The target was the TRAP-T-associated universal stress protein TeaD from Thermaceae.

Target sequence: MFKRILIPTDGTEFGRNALEQGLEVARLMGSEVTILYALENPYELLPAYSAEPPEQIEQALEQYRRESEKTLAQIKEIATAQGVRARAVLVEDSPVPAILEAAKEHDLVVMATHGRKGIERVLMGSVTDKVLHNCSTPVLVLRGSSV

Starting nanobody (both chains numbered sequentially): QVQLVESGGGLVQAGDSLRLSCAASGRTNSIYYMAWFRQAPGKEREFVAAIRVEYGIEYYADSVRGRFTISKDNAKNTVNLRMNSLKSEDTAIYYCAAGSKKKRLGLLKAGNYDYWGQGTQVTVSS

This is the structural model for those sequences.
């Protein structure tokens, strides 16, 4: 029985319908939800030549974290409005590794059929595709919506 | 001034669970993050978990992710750490810490936290 549900989110409008559907599944089943946001650190992509990031880059990353926290807080409010007990976890990592690791502690992963670049509802998002191929936890794939 | 008081430490067996609590008092409206750090004998304090006080966003060290859960009770102004599946490697003095929003990025760095409790011992026997 699905008691602990993982819902990764990228914070986009394309993922909102999948999130709301996943929360409704959790509500009907009486499940707890973990909302996971993977915050990639773009500074890790820079050459190792520089030992520390410039101050302006550190300030931009700090603001990016704060904005991501606000986005997650709004998503928790959506879960509360649907009567679902939800936790929000932010992981500084790439989405696929973060999701696969978190999935080990959950009974179900709920994901959308497309990501932030796609508006086509039948297209499989690259993160969803990689999770499906590599995750041993059951995955429920929901149709993301557009307009 | 913010004062932090930990409770809940003790001796447990590997595989057991334990719950730590941290009560915050004083000028807590300036607190942006609350965190747990731990220090094993002969080692530096290391980050365990943090929570963004206003929104309840949770952060975890890789070594405890999935086993430990940080939470905040807004009504009681307390932060809790539920520790499941404890291992002997989790043996340490656990410290509650609080930081203001003026700190830069670096939740993992002890130096970014302004206030500290006195610590509570957790010992996990095999």

All structures and binding effects here were computed, and would need checking by experiment.

## Variant 1

Two CDR2 residues changed: Tyr55 to Arg and Tyr59 to Phe. Tyr55 had lain against target Glu69, Lys70 and Ala73, while Tyr59 hydrogen-bonded to Glu69. According to the prediction, the variant bound far worse than the starting design. No reliable pose emerged, and either mutation could have been responsible.

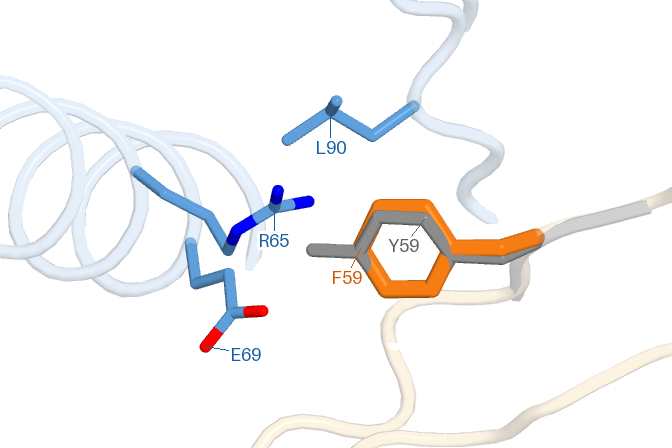
Tyr59 to Phe, laid onto the earlier pose near target Arg65, Glu69 and Leu90, with the old side chain gray, the new one orange and target residues blue. Here and below, any dashes link polar atoms that lie close in one sampled model; the discussion ignores those that don't recur across predictions.

## Variant 2

In CDR3, Arg104 to Ser replaced a salt-bridge partner of target Glu55, and Leu105 to His replaced a contact with Glu62. Predicted affinity rose, making this the current lead. Ser104 only grazed the target and His105 rested on target Glu58, which did not obviously explain the gain.

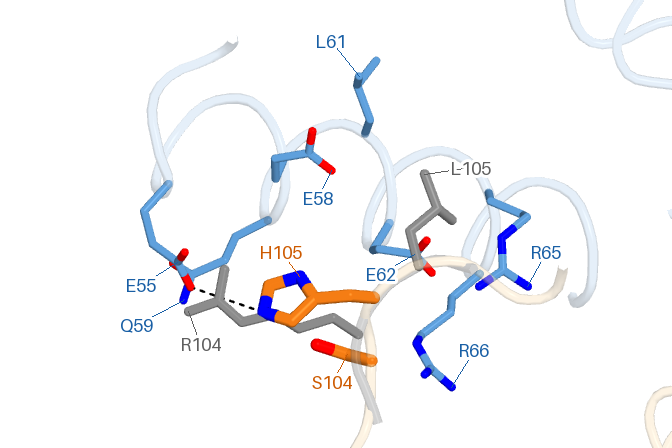
Arg104 to Ser and Leu105 to His, near target Glu55, Glu58 and Glu62.

## Variant 3

Next came Ile57 to Val and Ser104 to Leu. Ile57 had touched target Glu69, Leu72 and Leu90, while Ser104 made only glancing contact. Computed binding showed essentially no change, so the lead stayed. Val57 lost Leu90 but kept the other two, suggesting that a smaller branched side chain sufficed. Leu104 remained peripheral.

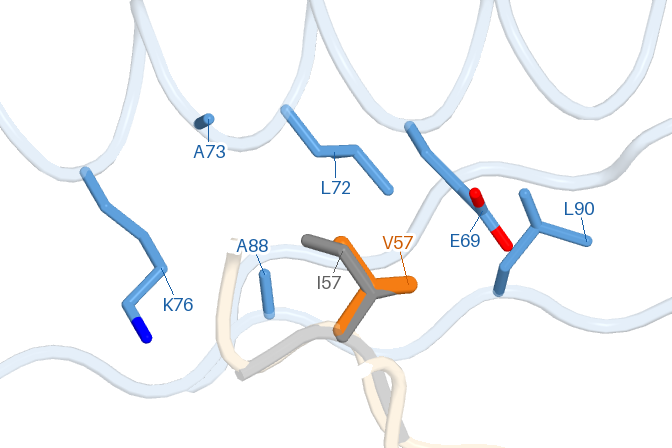
Ile57 to Val, near target Glu69, Leu72 and Leu90.

## Variant 4

Tyr59 to Trp enlarged a ring that touched target Arg65 and Leu90 and hydrogen-bonded to Glu69. The variant was predicted to bind much less strongly than the current lead. Trp59 kept those contacts and added target Leu39 and Glu92, so the contacts alone did not explain the drop. The indole may have been too bulky to sit comfortably.

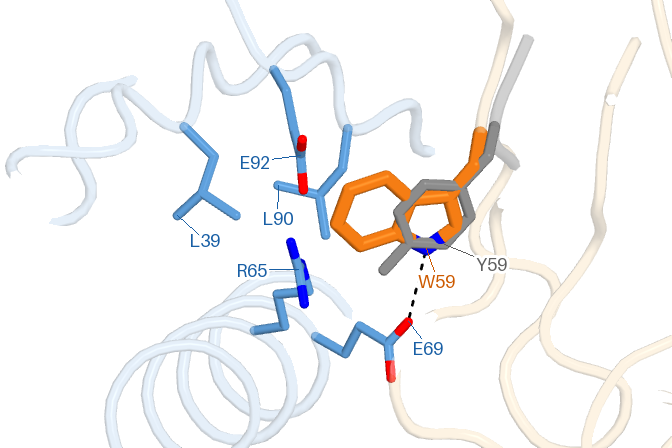
Tyr59 to Trp, among target Leu39, Arg65, Glu69, Leu90 and Glu92.

## Variant 5

Tyr32 to Asp, in CDR1, came with Ile57 to Phe. Tyr32 had brushed target Arg66, and Ile57 sat against Glu69, Leu72 and Leu90. The prediction was a far poorer binder, with no dependable pose. Phe may have crowded the site, or Asp may have been repelled by target Glu69.

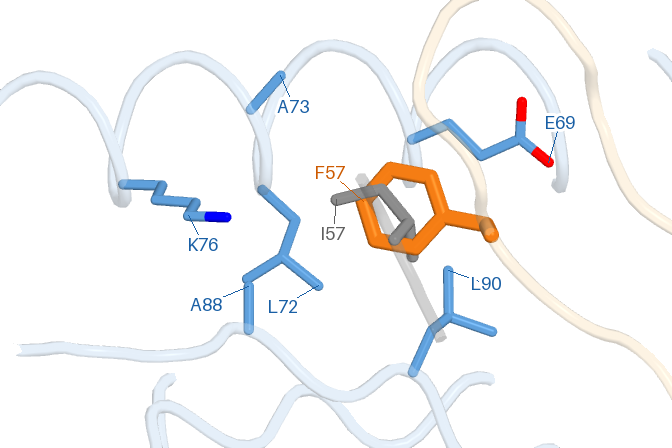
Ile57 to Phe, near target Glu69, Leu72 and Leu90.

## Variant 6

Gly56 to Glu added a side chain where CDR2 skimmed target Lys76 and Ala88. According to the prediction, it bound better, and it became the current lead. Glu56 still made only light contact, and binder Tyr60 lost its hydrogen bond to target Arg87. Longer-range attraction to Lys76 was a plausible cause, though no salt bridge appeared.

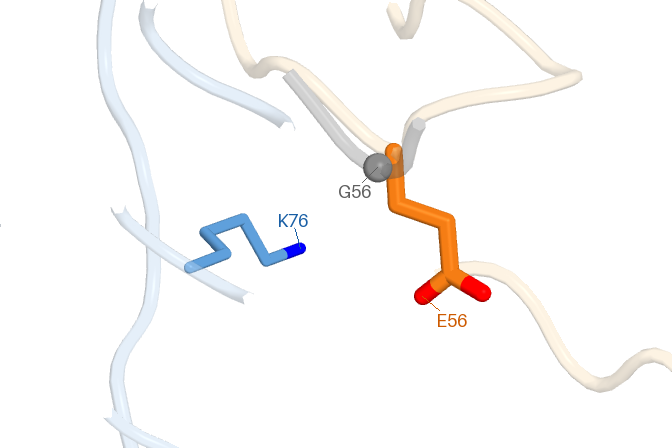
Gly56 to Glu, beside target Lys76.

## Variant 7

Tyr55 to Lys replaced a residue that lay against target Glu69 and Ala73 and made a backbone hydrogen bond to Lys76. Predicted affinity fell sharply. Lys55 kept the Ala73 and Lys76 contacts, but it and binder Arg52 both stopped packing against Glu69. The flat ring probably covered this helix better than a flexible cation could near target Lys70 and Lys76, which would also fit variant 1.

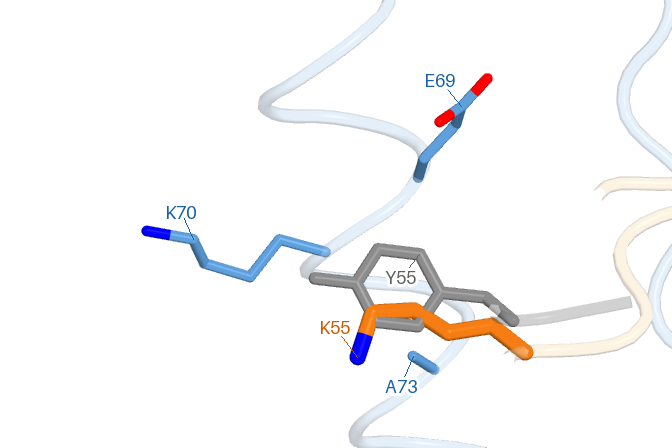
Tyr55 to Lys, near target Glu69, Lys70 and Ala73.

## Variant 8

Arg52 to Lys was paired with Glu56 to Val. Arg52 had formed a salt bridge with target Glu69, and Glu56 lay loosely by Lys76. The computed result was a large decrease in binding. Lys52 kept the bridge and Val56 made a backbone hydrogen bond to Lys76, but binder Tyr33 lost its hydrogen bond to Glu69. That loss, or removal of the helpful glutamate, could have accounted for it.

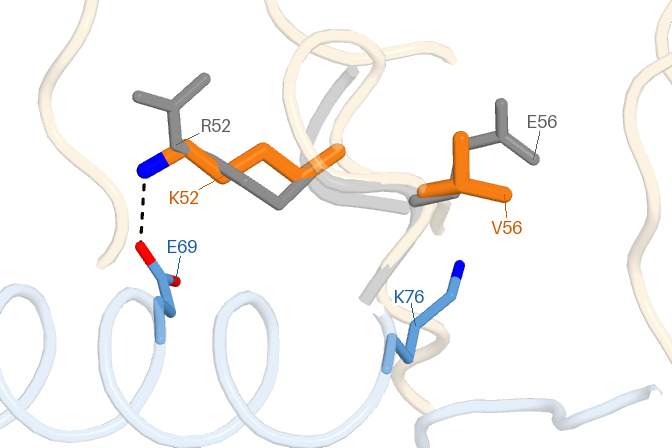
Arg52 to Lys and Glu56 to Val, with target Glu69 and Lys76.

## Variant 9

The mutations were Glu56 to Phe, at the light contact with target Lys76, and Lys109 to Glu, at a CDR3 position with no steady partner. Modelled binding was much weaker than the current lead's. Neither new residue engaged the target firmly, and binder Tyr55 lost its backbone bond to Lys76. Both charge changes may have hurt, since CDR3 faced an acidic stretch of the target.

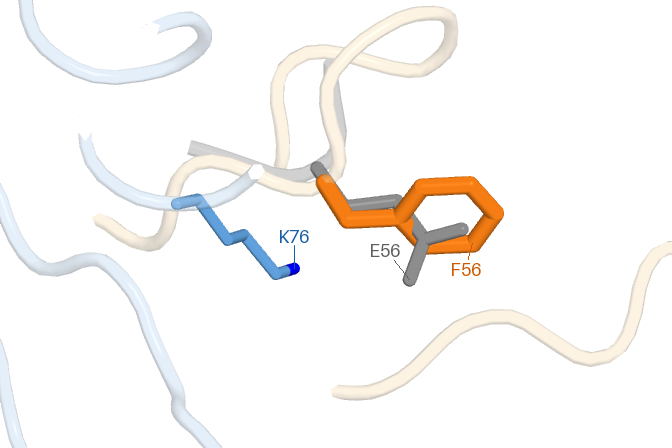
Glu56 to Phe, beside target Lys76.

## Variant 10

Arg52 to Lys, at the bridge to target Glu69, was combined with His105 to Phe, where histidine had brushed target Glu58, Glu62 and Arg65. This was likely a far poorer binder, by the prediction. Phe105 settled against target Leu61 and Glu62, and binder Ser104 hydrogen-bonded to Glu69. However, binder Tyr33 again lost its Glu69 bond, hinting that Lys52 disturbed that arrangement.

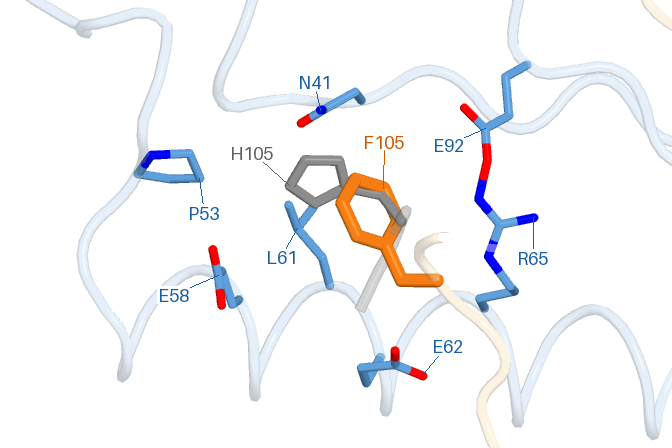
His105 to Phe, near target Glu58, Leu61, Glu62 and Arg65.

## Variant 11

Lys102 to Asn and Ser104 to Thr changed CDR3 residues that had grazed target Arg66 and touched Glu62, respectively. The prediction put binding about level with the current lead, which was kept. Asn102 made a backbone hydrogen bond to Arg66 and Thr104 hydrogen-bonded to Glu62, while binder Arg52 packed less against Glu69. Such exposed bonds may simply have replaced bonds to water.

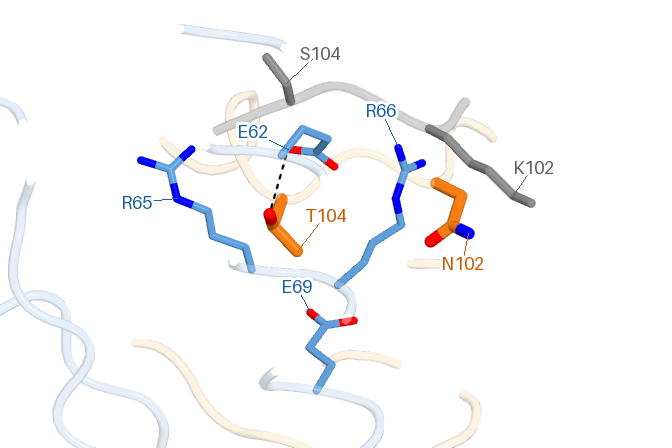
Lys102 to Asn and Ser104 to Thr, with the old binder laid onto the new pose near target Glu62, Arg65, Arg66 and Glu69.

## Variant 12

Gly99 to Leu came with His105 to Gly. Gly99 had no steady target contact, and His105 only faint ones. With both in the sequence, expected affinity was higher, and this became the current lead. Neither new residue made firm contact, but binder Lys109 gained a salt bridge to target Glu58, suggesting that the pair had reshaped CDR3.

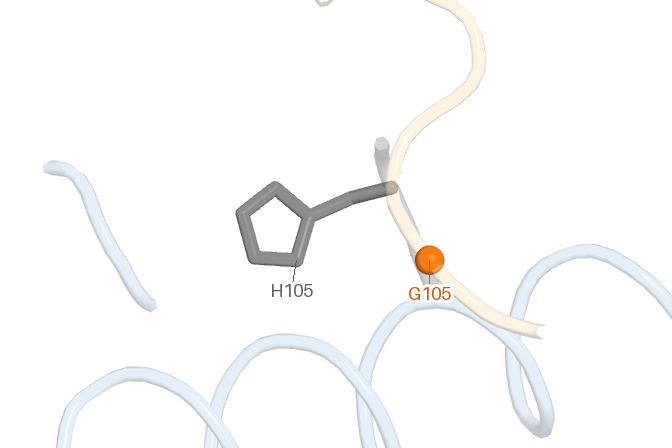
His105 to Gly, with the old binder laid onto the new pose and no target residue close enough to draw.

## Variant 13

Gly106 to Ser altered a CDR3 residue that just reached target Arg65. Computed binding hardly changed, and the lead stayed. Ser106 brushed target Glu58, and binder Lys109 lost its new salt bridge, so that bridge probably did not explain the previous gain by itself.

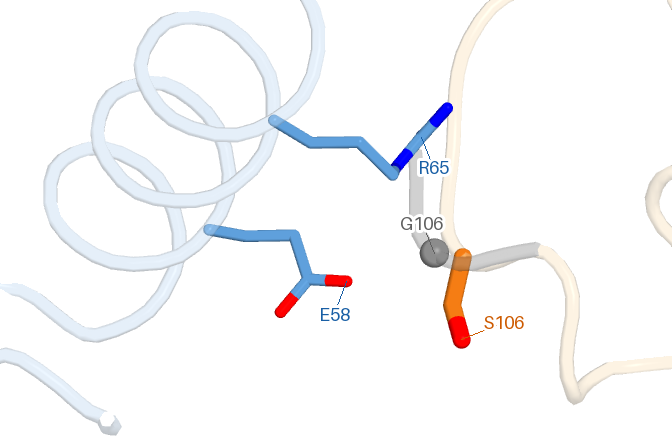
Gly106 to Ser, near target Glu58 and Arg65.

## Variant 14

Arg52 to Lys, opposite target Glu69, was paired with Glu58 to Val. Binder Glu58 had formed a salt bridge with target Arg87 and backbone hydrogen bonds with Ala88 and Leu90, along a strand. Predicted binding was far weaker than the current lead's, and the pose was uncertain. Val could not form that bridge, but Lys52 was an equally plausible culprit.

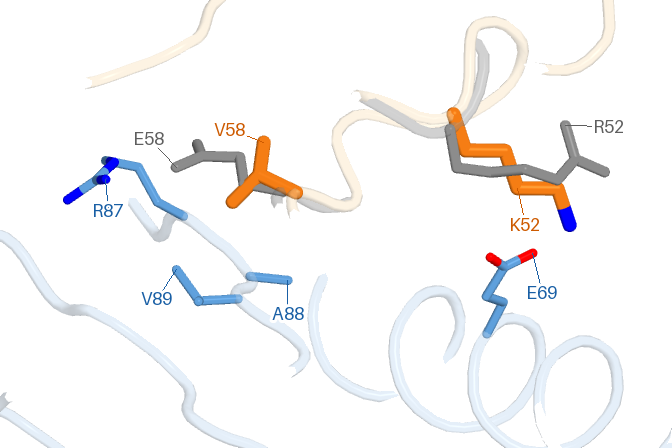
Arg52 to Lys and Glu58 to Val, laid onto the earlier pose near target Glu69, Arg87, Ala88 and Val89.

## Variant 15

Tyr59 to Thr accompanied Gly105 to Arg. Tyr59 had contacted target Arg65, Glu69 and Leu90, while Gly105 skimmed Glu62 and Arg65. The variant was predicted to be on par with the current lead and was not kept. Thr59 hydrogen-bonded to target Arg65, Arg105 stayed peripheral, and binder Lys103 gained a backbone bond to Arg66. These bonds may have compensated for the missing ring.

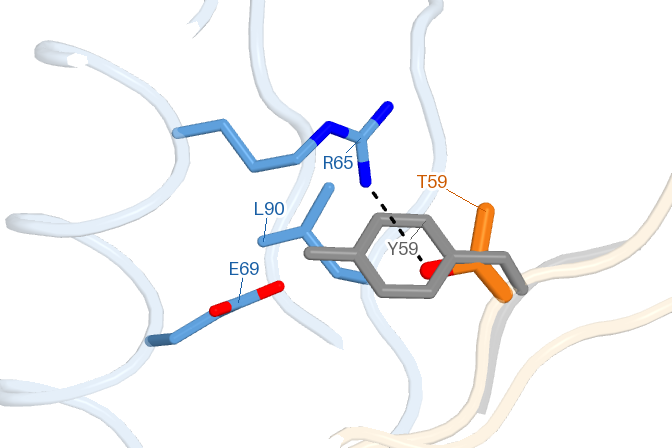
Tyr59 to Thr, near target Arg65, Glu69 and Leu90.

## Variant 16

Arg52 to Lys and Tyr59 to Lys replaced two partners of target Glu69. According to the prediction, the variant bound far worse. Lys52 kept the salt bridge, but Lys59 sat close to target Arg65, where like charges probably repelled. Binder Tyr33 and Tyr55 also stopped packing against Glu69, and Leu107 lost target Arg65.

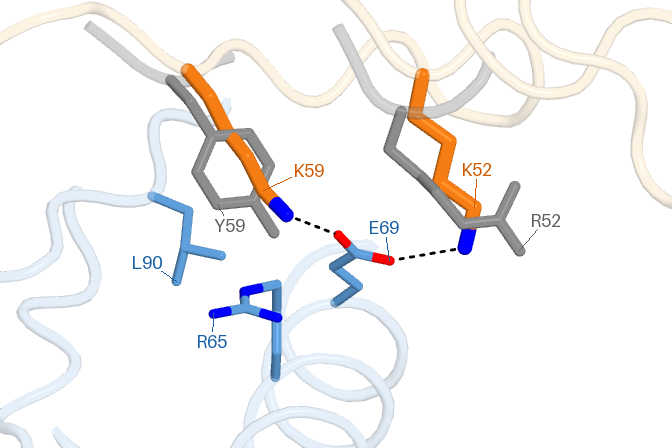
Arg52 to Lys and Tyr59 to Lys, near target Arg65, Glu69 and Leu90.

## Variant 17

Arg52 to Thr shortened the residue bridging to target Glu69, and Leu108 to Lys changed one that grazed Glu92. Predicted affinity increased, making this the current lead. Thr52 still touched Glu69, and binder Tyr32 now lay against it and donated a hydrogen bond. The salt bridge thus seemed dispensable, perhaps because a short side chain left room for tyrosine. Lys108 remained in light contact, though its charge could also have helped.

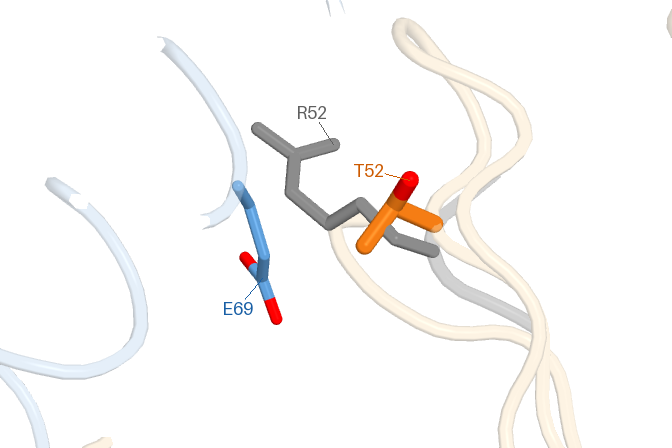
Arg52 to Thr, beside target Glu69.

## Variant 18

Leu107 to Pro and Lys108 to Tyr changed residues that leaned on target Arg65 and brushed Glu92, respectively. Computed binding was about the same, so neither was kept. Pro107 held the Arg65 contact and Tyr108 settled against Glu92, while binder Tyr33 and Gly105 lost hydrogen bonds to Arg65 and Gly105 gained one to Arg66. The gains and losses may have cancelled.

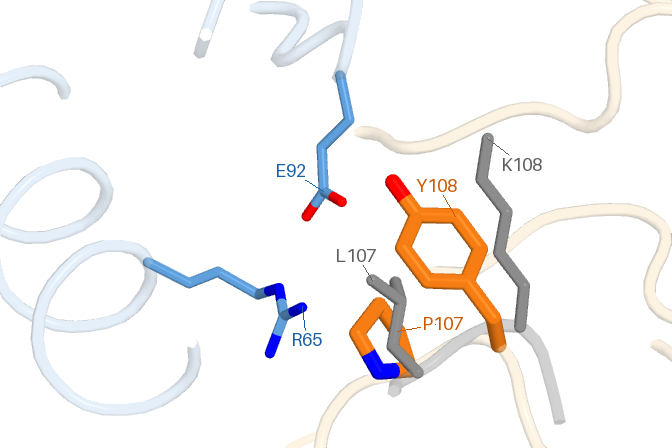
Leu107 to Pro and Lys108 to Tyr, with target Arg65 and Glu92.

## What the predictions favored

Variant 17 was the best design, predicted with a confident interface to bind far better than the start. It carried Arg52 to Thr, Gly56 to Glu, Gly99 to Leu, Arg104 to Ser, Leu105 to Gly and Leu108 to Lys.

Final sequence: QVQLVESGGGLVQAGDSLRLSCAASGRTNSIYYMAWFRQAPGKEREFVAAITVEYEIEYYADSVRGRFTISKDNAKNTVNLRMNSLKSEDTAIYYCAALSKKKSGGLKKAGNYDYWGQGTQVTVSS

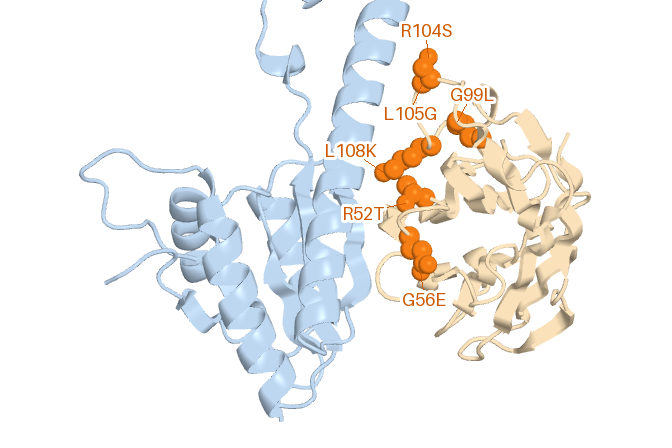
The final complex, with the target pale blue, the binder pale orange and side chains differing from the start as orange spheres.

The predictions favored surrounding target Glu69 with tyrosines: binder Tyr32, Tyr33 and Tyr59 donated hydrogen bonds, Tyr55 covered the helix, and a short Thr52 fitted alongside. CDR2 carried most of the remaining interface, with Glu56 near target Lys76, Ile57 or Val57 against Leu72, and Glu58 pairing with the target strand and its Arg87. Framework Tyr60 and Arg65 reached target Val89 and Val91. CDR3 tolerated more variety, and the best design had small residues at 104 and 105 and backbone bonds to target Arg65 and Arg66.

The clearest mutations to avoid were Tyr55 to Lys and Tyr59 to Trp, each tested alone. Lys at 52 or 59, Phe at 57 and hydrophobic replacements for binder Glu56 or Glu58 also looked unfavorable, though only in combinations. Extra contacts alone did not reliably improve predicted binding.